The chemical problem at this site is how to grip an exposed β-strand flanked by polar and charged side chains. The target is the sulfate transporter/antisigma-factor antagonist STAS from Saccharophagus degradans, possibly a single domain of it, and the binder is a 126-residue nanobody. All structures and binding effects described here come from computational prediction, and none from experiment.

Target sequence: MSQLTVFEVPERFTIAQAQQVYEQLNGLLENNDVENIVLDATDVVKIDAAGLQLLLSFYRTATKFHKPVQWRNPSAELIDSANILGLAAELALDNTVN

Starting nanobody, numbered sequentially along the chain: QVQLVESGGGLVQAGGSLRLSCAVSGRTSSTRITGWFRQAPGKEREFVAGILWKFDYTYVADSAKGRFTISRDNAKNSVYLQMDSLKPEDTALYYCAATAQSNVYQVWSESNYKYWGQGTQVTVSS

Predicted starting complex, target first:
């Protein structure tokens, strides 16, 4: 049975959270039992360029490792911030799942 | 502290139906998923179905897809497993379980579930 792994994006995801989030996301990429990843962005109320770039780097690396990534409920703040920086398409924010 | 109490198990003929209930007390926002696992004699415990309380999203194992339906009743703090078209291979001790607090979880993995009931026996005769 394929494993579905959910990562809850923190409510505030700025440079202050970057190291911890980087370590957690990198752990998912290195874990061979992790096959399908859902990023739950329901509660995101603040994200800066560091947070967005970490998510983009994660998305690109997960794609290279053939670990599909989908979003759960990307918040308006996440979408708006990604659009301001021109990253919404590259993050595939419209690729959502329950 | 979260406590889970299962009921509704029993003996049923193949092709029949049973409805399992799980009364959940002490649930908090940190118990994001309540689900059902089963363990047949001599086998490892395996995921059957789960429901995400926040969004009412459901997950059903491939072996149960199309036959089992998970649902909940928020007013009664209860989760239900409707089991239809039962087969002898569904015979097992069925456990209700709830997840630990974590921002990373795997729906199918029993290691992500901290709180467990005592189990209710389901026996399907041919």
């Amino acid at each position: 049975m394929s494993q579905l792994t959910v990562f809850e994006v923190p409510e505030r995801f700025t440079i202050a959270q970057a190291q911890q989030v980087y370590e957690q996301l990198n752990g998912l990429l290195e874990n061979n039992d992790v096959e399908n990843i859902v990023l739950d962005a329901t509660d995101v109320v603040k994200i800066d360029a560091a947070g967005l770039q970490l998510l983009l780097s994660f998305y690109r690396t997960a794609t290279k490792f053939h670990k599909p990534v989908q979003w759960r409920n990307p918040s308006a703040e996440l979408i708006d911030s990604a659009n301001i920086l021109g990253l919404a398409a590259e993050l595939a924010l419209d690729n959502t799942v329950n | 502290q979260v406590q889970l109490v299962e009921s509704g198990g029993g003996l049923v003929q193949a092709g029949g139906s049973l409805r399992l209930s799980c009364a959940v007390s002490g649930r908090t926002s940190s118990t994001r998923i309540t689900g059902w696992f089963r363990q047949a004699p001599g086998k490892e415990r395996e995921f059957v179905a789960g429901i995400l309380w926040k969004f009412d999203y459901t997950y059903v194992a491939d072996s149960a897809k199309g036959r089992f339906t998970i649902s909940r009743d928020n007013a009664k703090n209860s989760v239900y497993l409707q089991m239809d078209s039962l087969k002898p291979e569904d015979t097992a001790l069925y456990y209700c379980a709830a997840t630990a607090q974590s921002n990373v979880y795997q729906v199918w993995s029993e290691s992500n579930y901290k709180y467990w009931g005592q189990g209710t026996q389901v026996t399907v005769s041919s």

In the starting model, CDR3 runs alongside the target strand, with binder N103, Y105 and V107 forming backbone hydrogen bonds to target E8, V6 and L4. Binder R32 (CDR1) and K54 (CDR2) form salt bridges with target E8 and D43. Each candidate is built from and compared with the working design, the best so far.

## Candidate 1

W108->Y in CDR3 is predicted to diminish binding sharply. The binder's tryptophan lies against target M1, Q3 and L4, whereas the variant cannot be placed reliably. Tyrosine offers less nonpolar surface, which may matter in this background, though the contacts do not establish a cause.

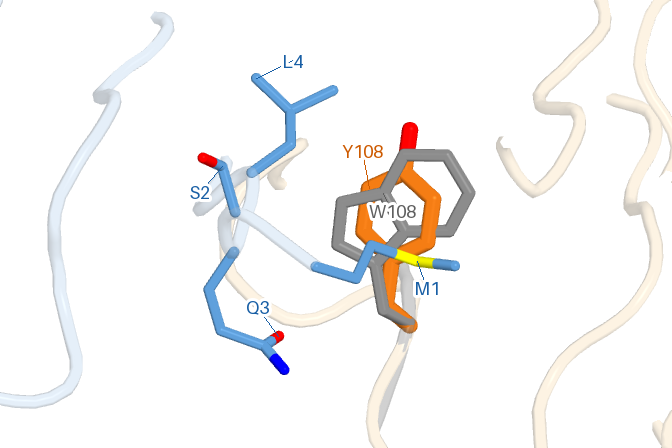
W108->Y is overlaid on the earlier pose near target M1, Q3 and L4, with the old side chain gray, the new one orange and target residues blue. Only one of the repeated predictions is pictured each time, with dashes for its possible hydrogen bonds; the discussion ignores those that don't recur across predictions.

## Candidate 2

With F55->Y/Y57->F in CDR2, predicted affinity decreases. Binder F55 rests on target T42, and binder Y57 on target R72 and N98. Both rings survive, with one hydroxyl added and another removed, but the binding mode becomes uncertain and neither replacement can be singled out.

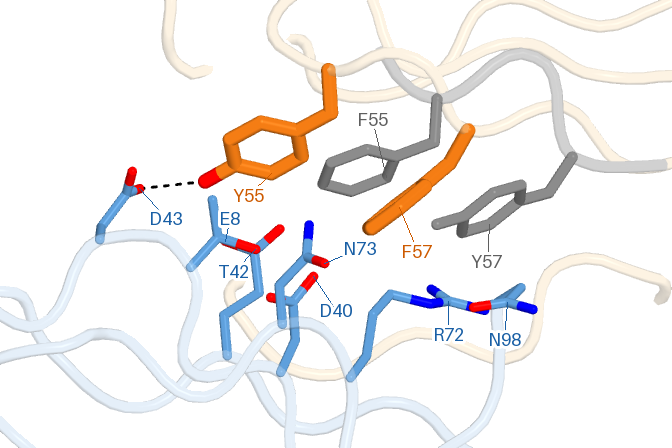
F55->Y/Y57->F is shown with target T42, D43, R72 and N98.

## Candidate 3

W108->M is expected to reduce affinity greatly, and no dependable complex emerges. Methionine is hydrophobic but flexible, and probably cannot reproduce the flat face that a ring presents to target M1, Q3 and L4.

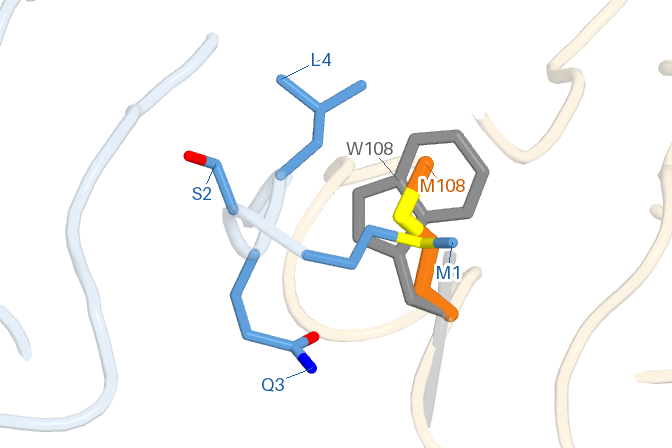
W108->M is overlaid on the earlier pose beside target M1, Q3 and L4.

## Candidate 4

Y57->L/Y59->L comes out far behind in the prediction. Both CDR2 tyrosines meet target R72, Y57 through packing and Y59 through a hydrogen bond, while Y59 also covers target L4. Leucine has neither ring nor hydroxyl for the arginine, which may explain why the variant finds no clear position.

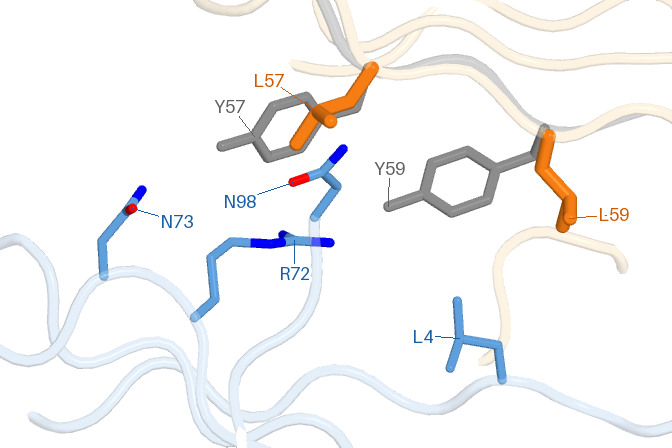
Y57->L/Y59->L is overlaid on the earlier pose near target L4, R72 and N98.

## Candidate 5

Predicted affinity decreases with N103->P/Q106->P in CDR3. Binder N103 pairs with the backbone of target E8 and hydrogen-bonds to Q24, while binder Q106 lies against and hydrogen-bonds to target T5. Proline lacks both a backbone NH and a polar side chain, so two of them plausibly disrupt the paired strand, and the pose is left unresolved.

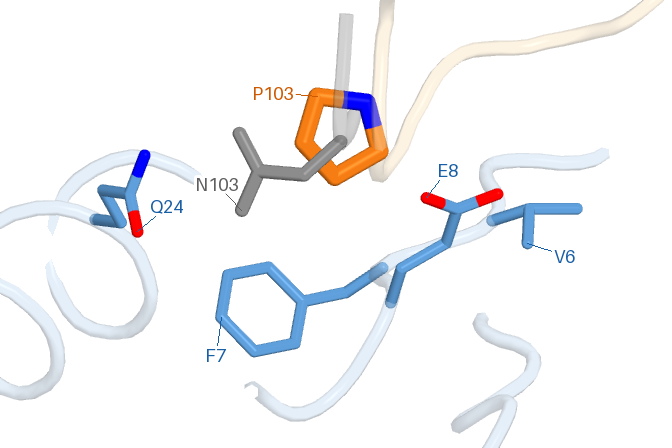
N103->P is overlaid on the earlier pose with target F7, E8 and Q24.

## Candidate 6

F55->S is predicted to diminish binding. The CDR2 phenylalanine covers target T42, and the serine variant has no trustworthy placement. Serine is probably too small to supply that cover.

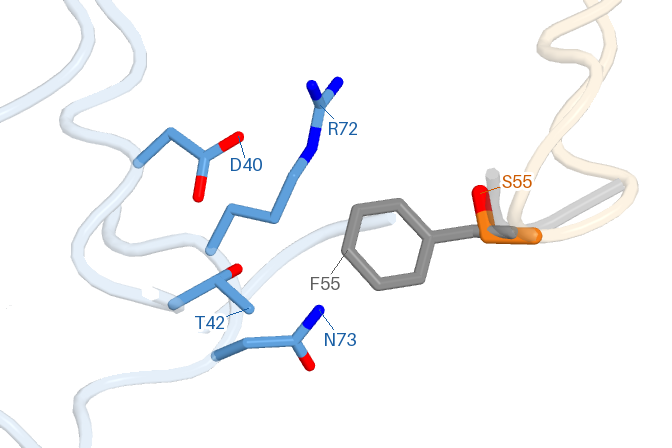
F55->S is overlaid on the earlier pose near target D40, T42 and R72.

## Candidate 7

N103->P/Y105->L is expected to reduce affinity severely. Binder Y105 pairs with and lies over target V6, and hydrogen-bonds to R72. Leucine cannot reach the arginine with a polar group, and proline removes the amide that meets target Q24. Either loss could underlie the ill-defined complex.

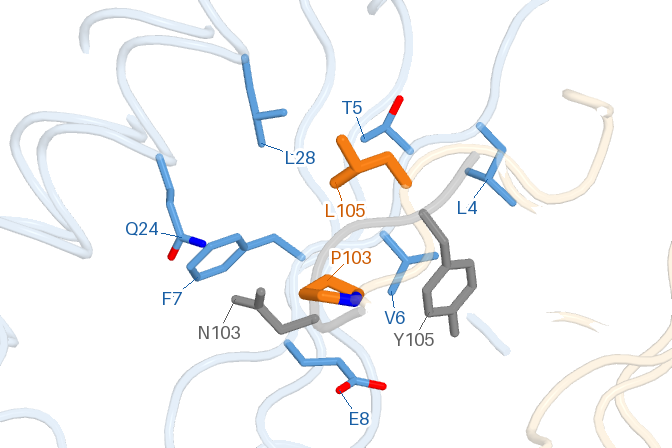
N103->P/Y105->L is overlaid on the earlier pose along target V6, F7, E8 and Q24.

## Candidate 8

V104->T/W108->F comes out ahead in the prediction. Binder V104 sits against target F7, whereas the more polar threonine only grazes T5, V6, F7 and L28. Binder F108 keeps the tryptophan's contacts with target M1, Q3 and L4 and adds S2. The compact ring may fit the chain end better, but the two effects are not separated. Both replacements enter the working design.

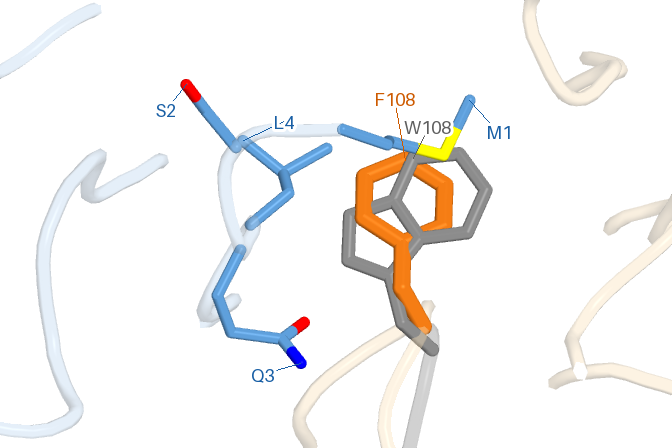
W108->F is shown against target M1, S2, Q3 and L4.

## Candidate 9

For N103->P/Q106->M, predicted affinity decreases steeply. Methionine is close to glutamine in length but cannot keep its hydrogen bond to target T5, and proline again gives up the bond to target Q24. The arrangement is uncertain, and the loss cannot be assigned to one position.

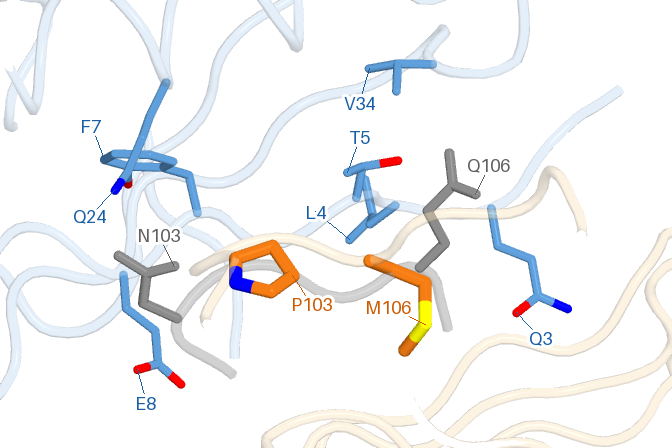
N103->P/Q106->M is shown with target T5, F7, E8 and Q24.

## Candidate 10

Y105->V is predicted to diminish binding markedly, leaving no reliable pose. Valine suits β-strands and could in principle keep the backbone pairing with target V6. The result therefore suggests that the tyrosine side chain matters, through its cover of V6, its reach to target R72, or both.

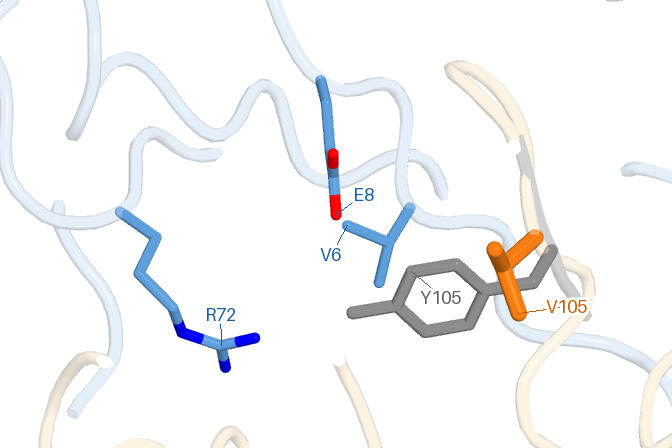
Y105->V is shown with target V6, E8 and R72.

## Candidate 11

S102->F in CDR3 comes out far behind in the prediction. The serine only brushes target E8, so lost contacts do not explain the outcome or the variant's uncertain placement. A bulky ring might disturb the loop just before it joins the strand.

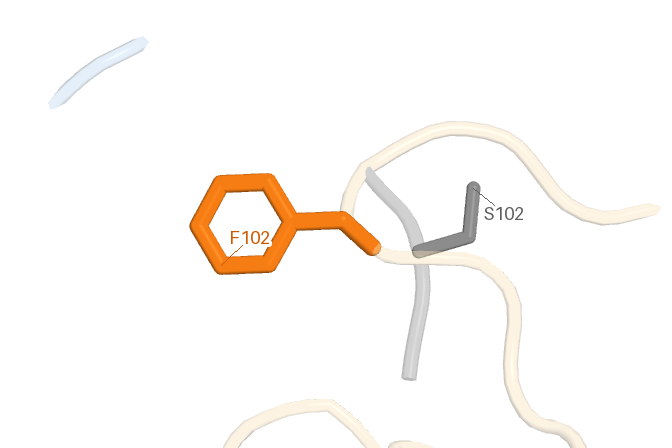
S102->F is shown with no target residue close enough to be drawn.

## Candidate 12

Y59->W/Y105->F is expected to reduce affinity substantially. Both positions stay aromatic, yet both lose the hydroxyl suited to hydrogen bonding with target R72, and the complex is no longer well defined. The extra bulk of tryptophan beside target L4 is another possible cause.

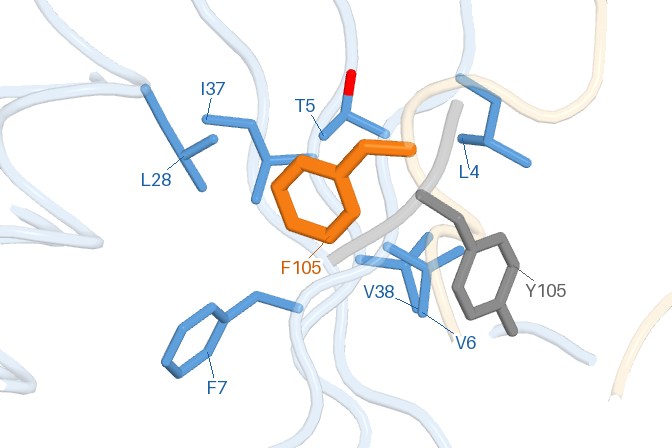
Y105->F is overlaid on the earlier pose near target L4, T5, V6 and F7.

## Candidate 13

With F55->H/F108->Y, predicted affinity increases. Histidine keeps a ring on target T42 and adds a hydrogen bond to D43, a plausible advantage beside an acidic residue. Binder Y108 retains target M1 and L4 but loses its close contact with S2 and Q3. Elsewhere, binder Y57 gains a hydrogen bond to target T42, and binder Y105 gains contact with target E8 while losing its bond to R72.

Both replacements join the working design, with the credit undivided. Tyrosine at 108 fares badly in candidate 1, so its effect appears to depend on context, which now includes binder H55 and T104.

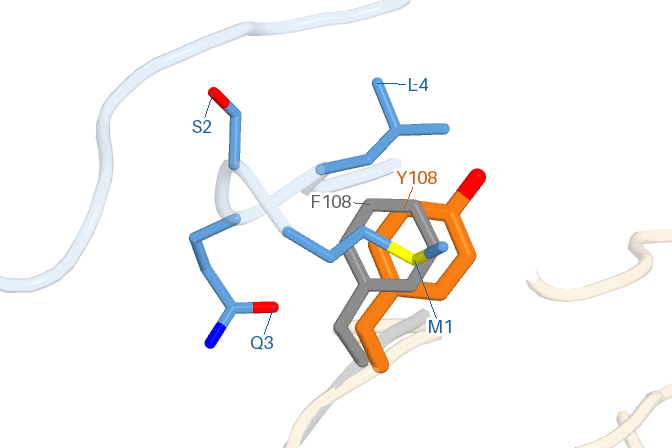
F108->Y is shown beside target M1, S2, Q3 and L4.

## Candidate 14

S109->Y in CDR3 is predicted to boost binding. The serine scarcely reaches target Q3, whereas the tyrosine rests against it, probably giving the glutamine a broad supporting surface. Binder N112 also gains a hydrogen bond to Q3, and binder Y105 recovers its bond to target R72. The working design takes on Y109.

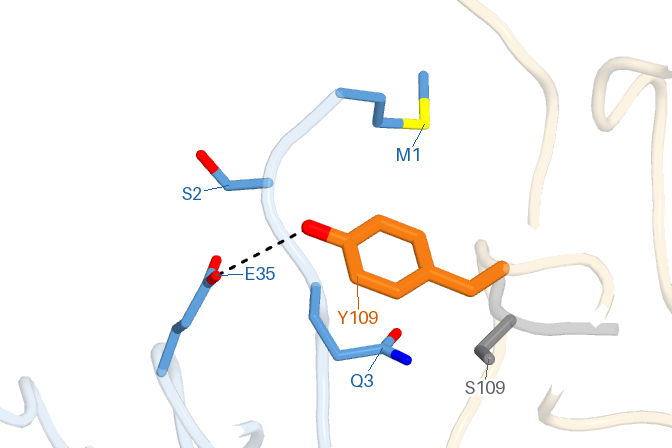
S109->Y is shown with target M1, S2, Q3 and E35.

## Candidate 15

Predicted affinity decreases sharply with H55->N/T104->K, and the pose becomes doubtful. Asparagine can still hydrogen-bond but lacks the ring that covers target T42. Lysine puts a long, charged chain where threonine lightly meets target V6, F7 and L28, a largely nonpolar patch. Either mismatch could be responsible.

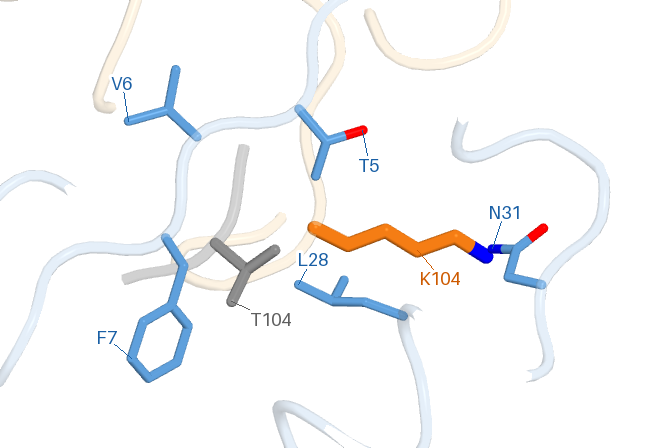
T104->K is overlaid on the earlier pose near target T5, V6, F7 and L28.

## Candidate 16

Y105->L on its own comes out far behind in the prediction. The binder's tyrosine now lies across target V6 and E8 and hydrogen-bonds to R72, while the leucine variant cannot be positioned with confidence. As with valine, an aliphatic side chain seems unable to serve this mixed nonpolar and charged surface.

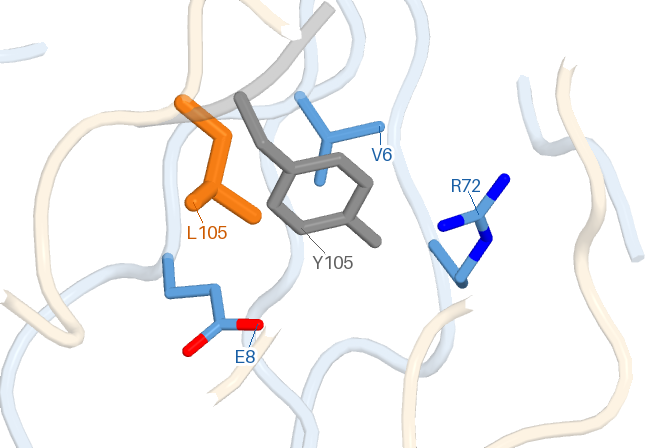
Y105->L is shown with target V6, E8 and R72.

## The resulting design

The best design is candidate 14, which differs from the start by F55->H/V104->T/W108->Y/S109->Y. It comes out far ahead of the starting nanobody in the prediction, and its interface is modelled with confidence.

Final sequence: QVQLVESGGGLVQAGGSLRLSCAVSGRTSSTRITGWFRQAPGKEREFVAGILWKHDYTYVADSAKGRFTISRDNAKNSVYLQMDSLKPEDTALYYCAATAQSNTYQVYYESNYKYWGQGTQVTVSS

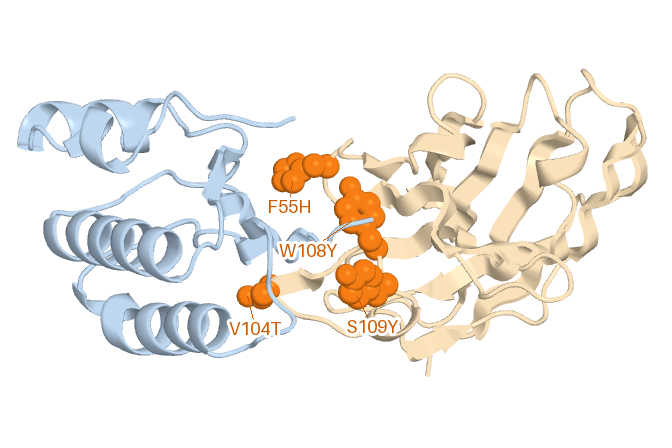
The whole final complex is shown with the target pale blue, the binder pale orange and the side chains that differ from the start as orange spheres.

## What the target asks of a binder

The predictions favor a CDR3 that pairs with target L4, V6 and E8 through the backbones of binder V107, Y105 and N103. Along it, they favor amide side chains at binder 103 and 106 for target Q24 and T5, and tyrosine at 105 to span target V6, E8 and R72. Small residues appear to suit binder 102 and 104. At the target's N-terminus, the preferred arrangement is an aromatic ring at binder 108 against M1 and L4, its best identity depending on context, with binder Y109 and N112 engaging Q3.

In CDR2, the predictions favor a ring at 55 over target T42, with histidine also reaching D43, and tyrosines at 57 and 59 around target R72. The salt bridges from binder R32 and K54 persist, although neither is tested by replacement.

Predicted binding suffers with aliphatic residues at binder 105, methionine at 108, serine at 55 or phenylalanine at 102. Proline in the paired strand, lysine at 104 and removal of the tyrosine hydroxyls near target R72 also look unfavorable, though that evidence comes mostly from combined replacements.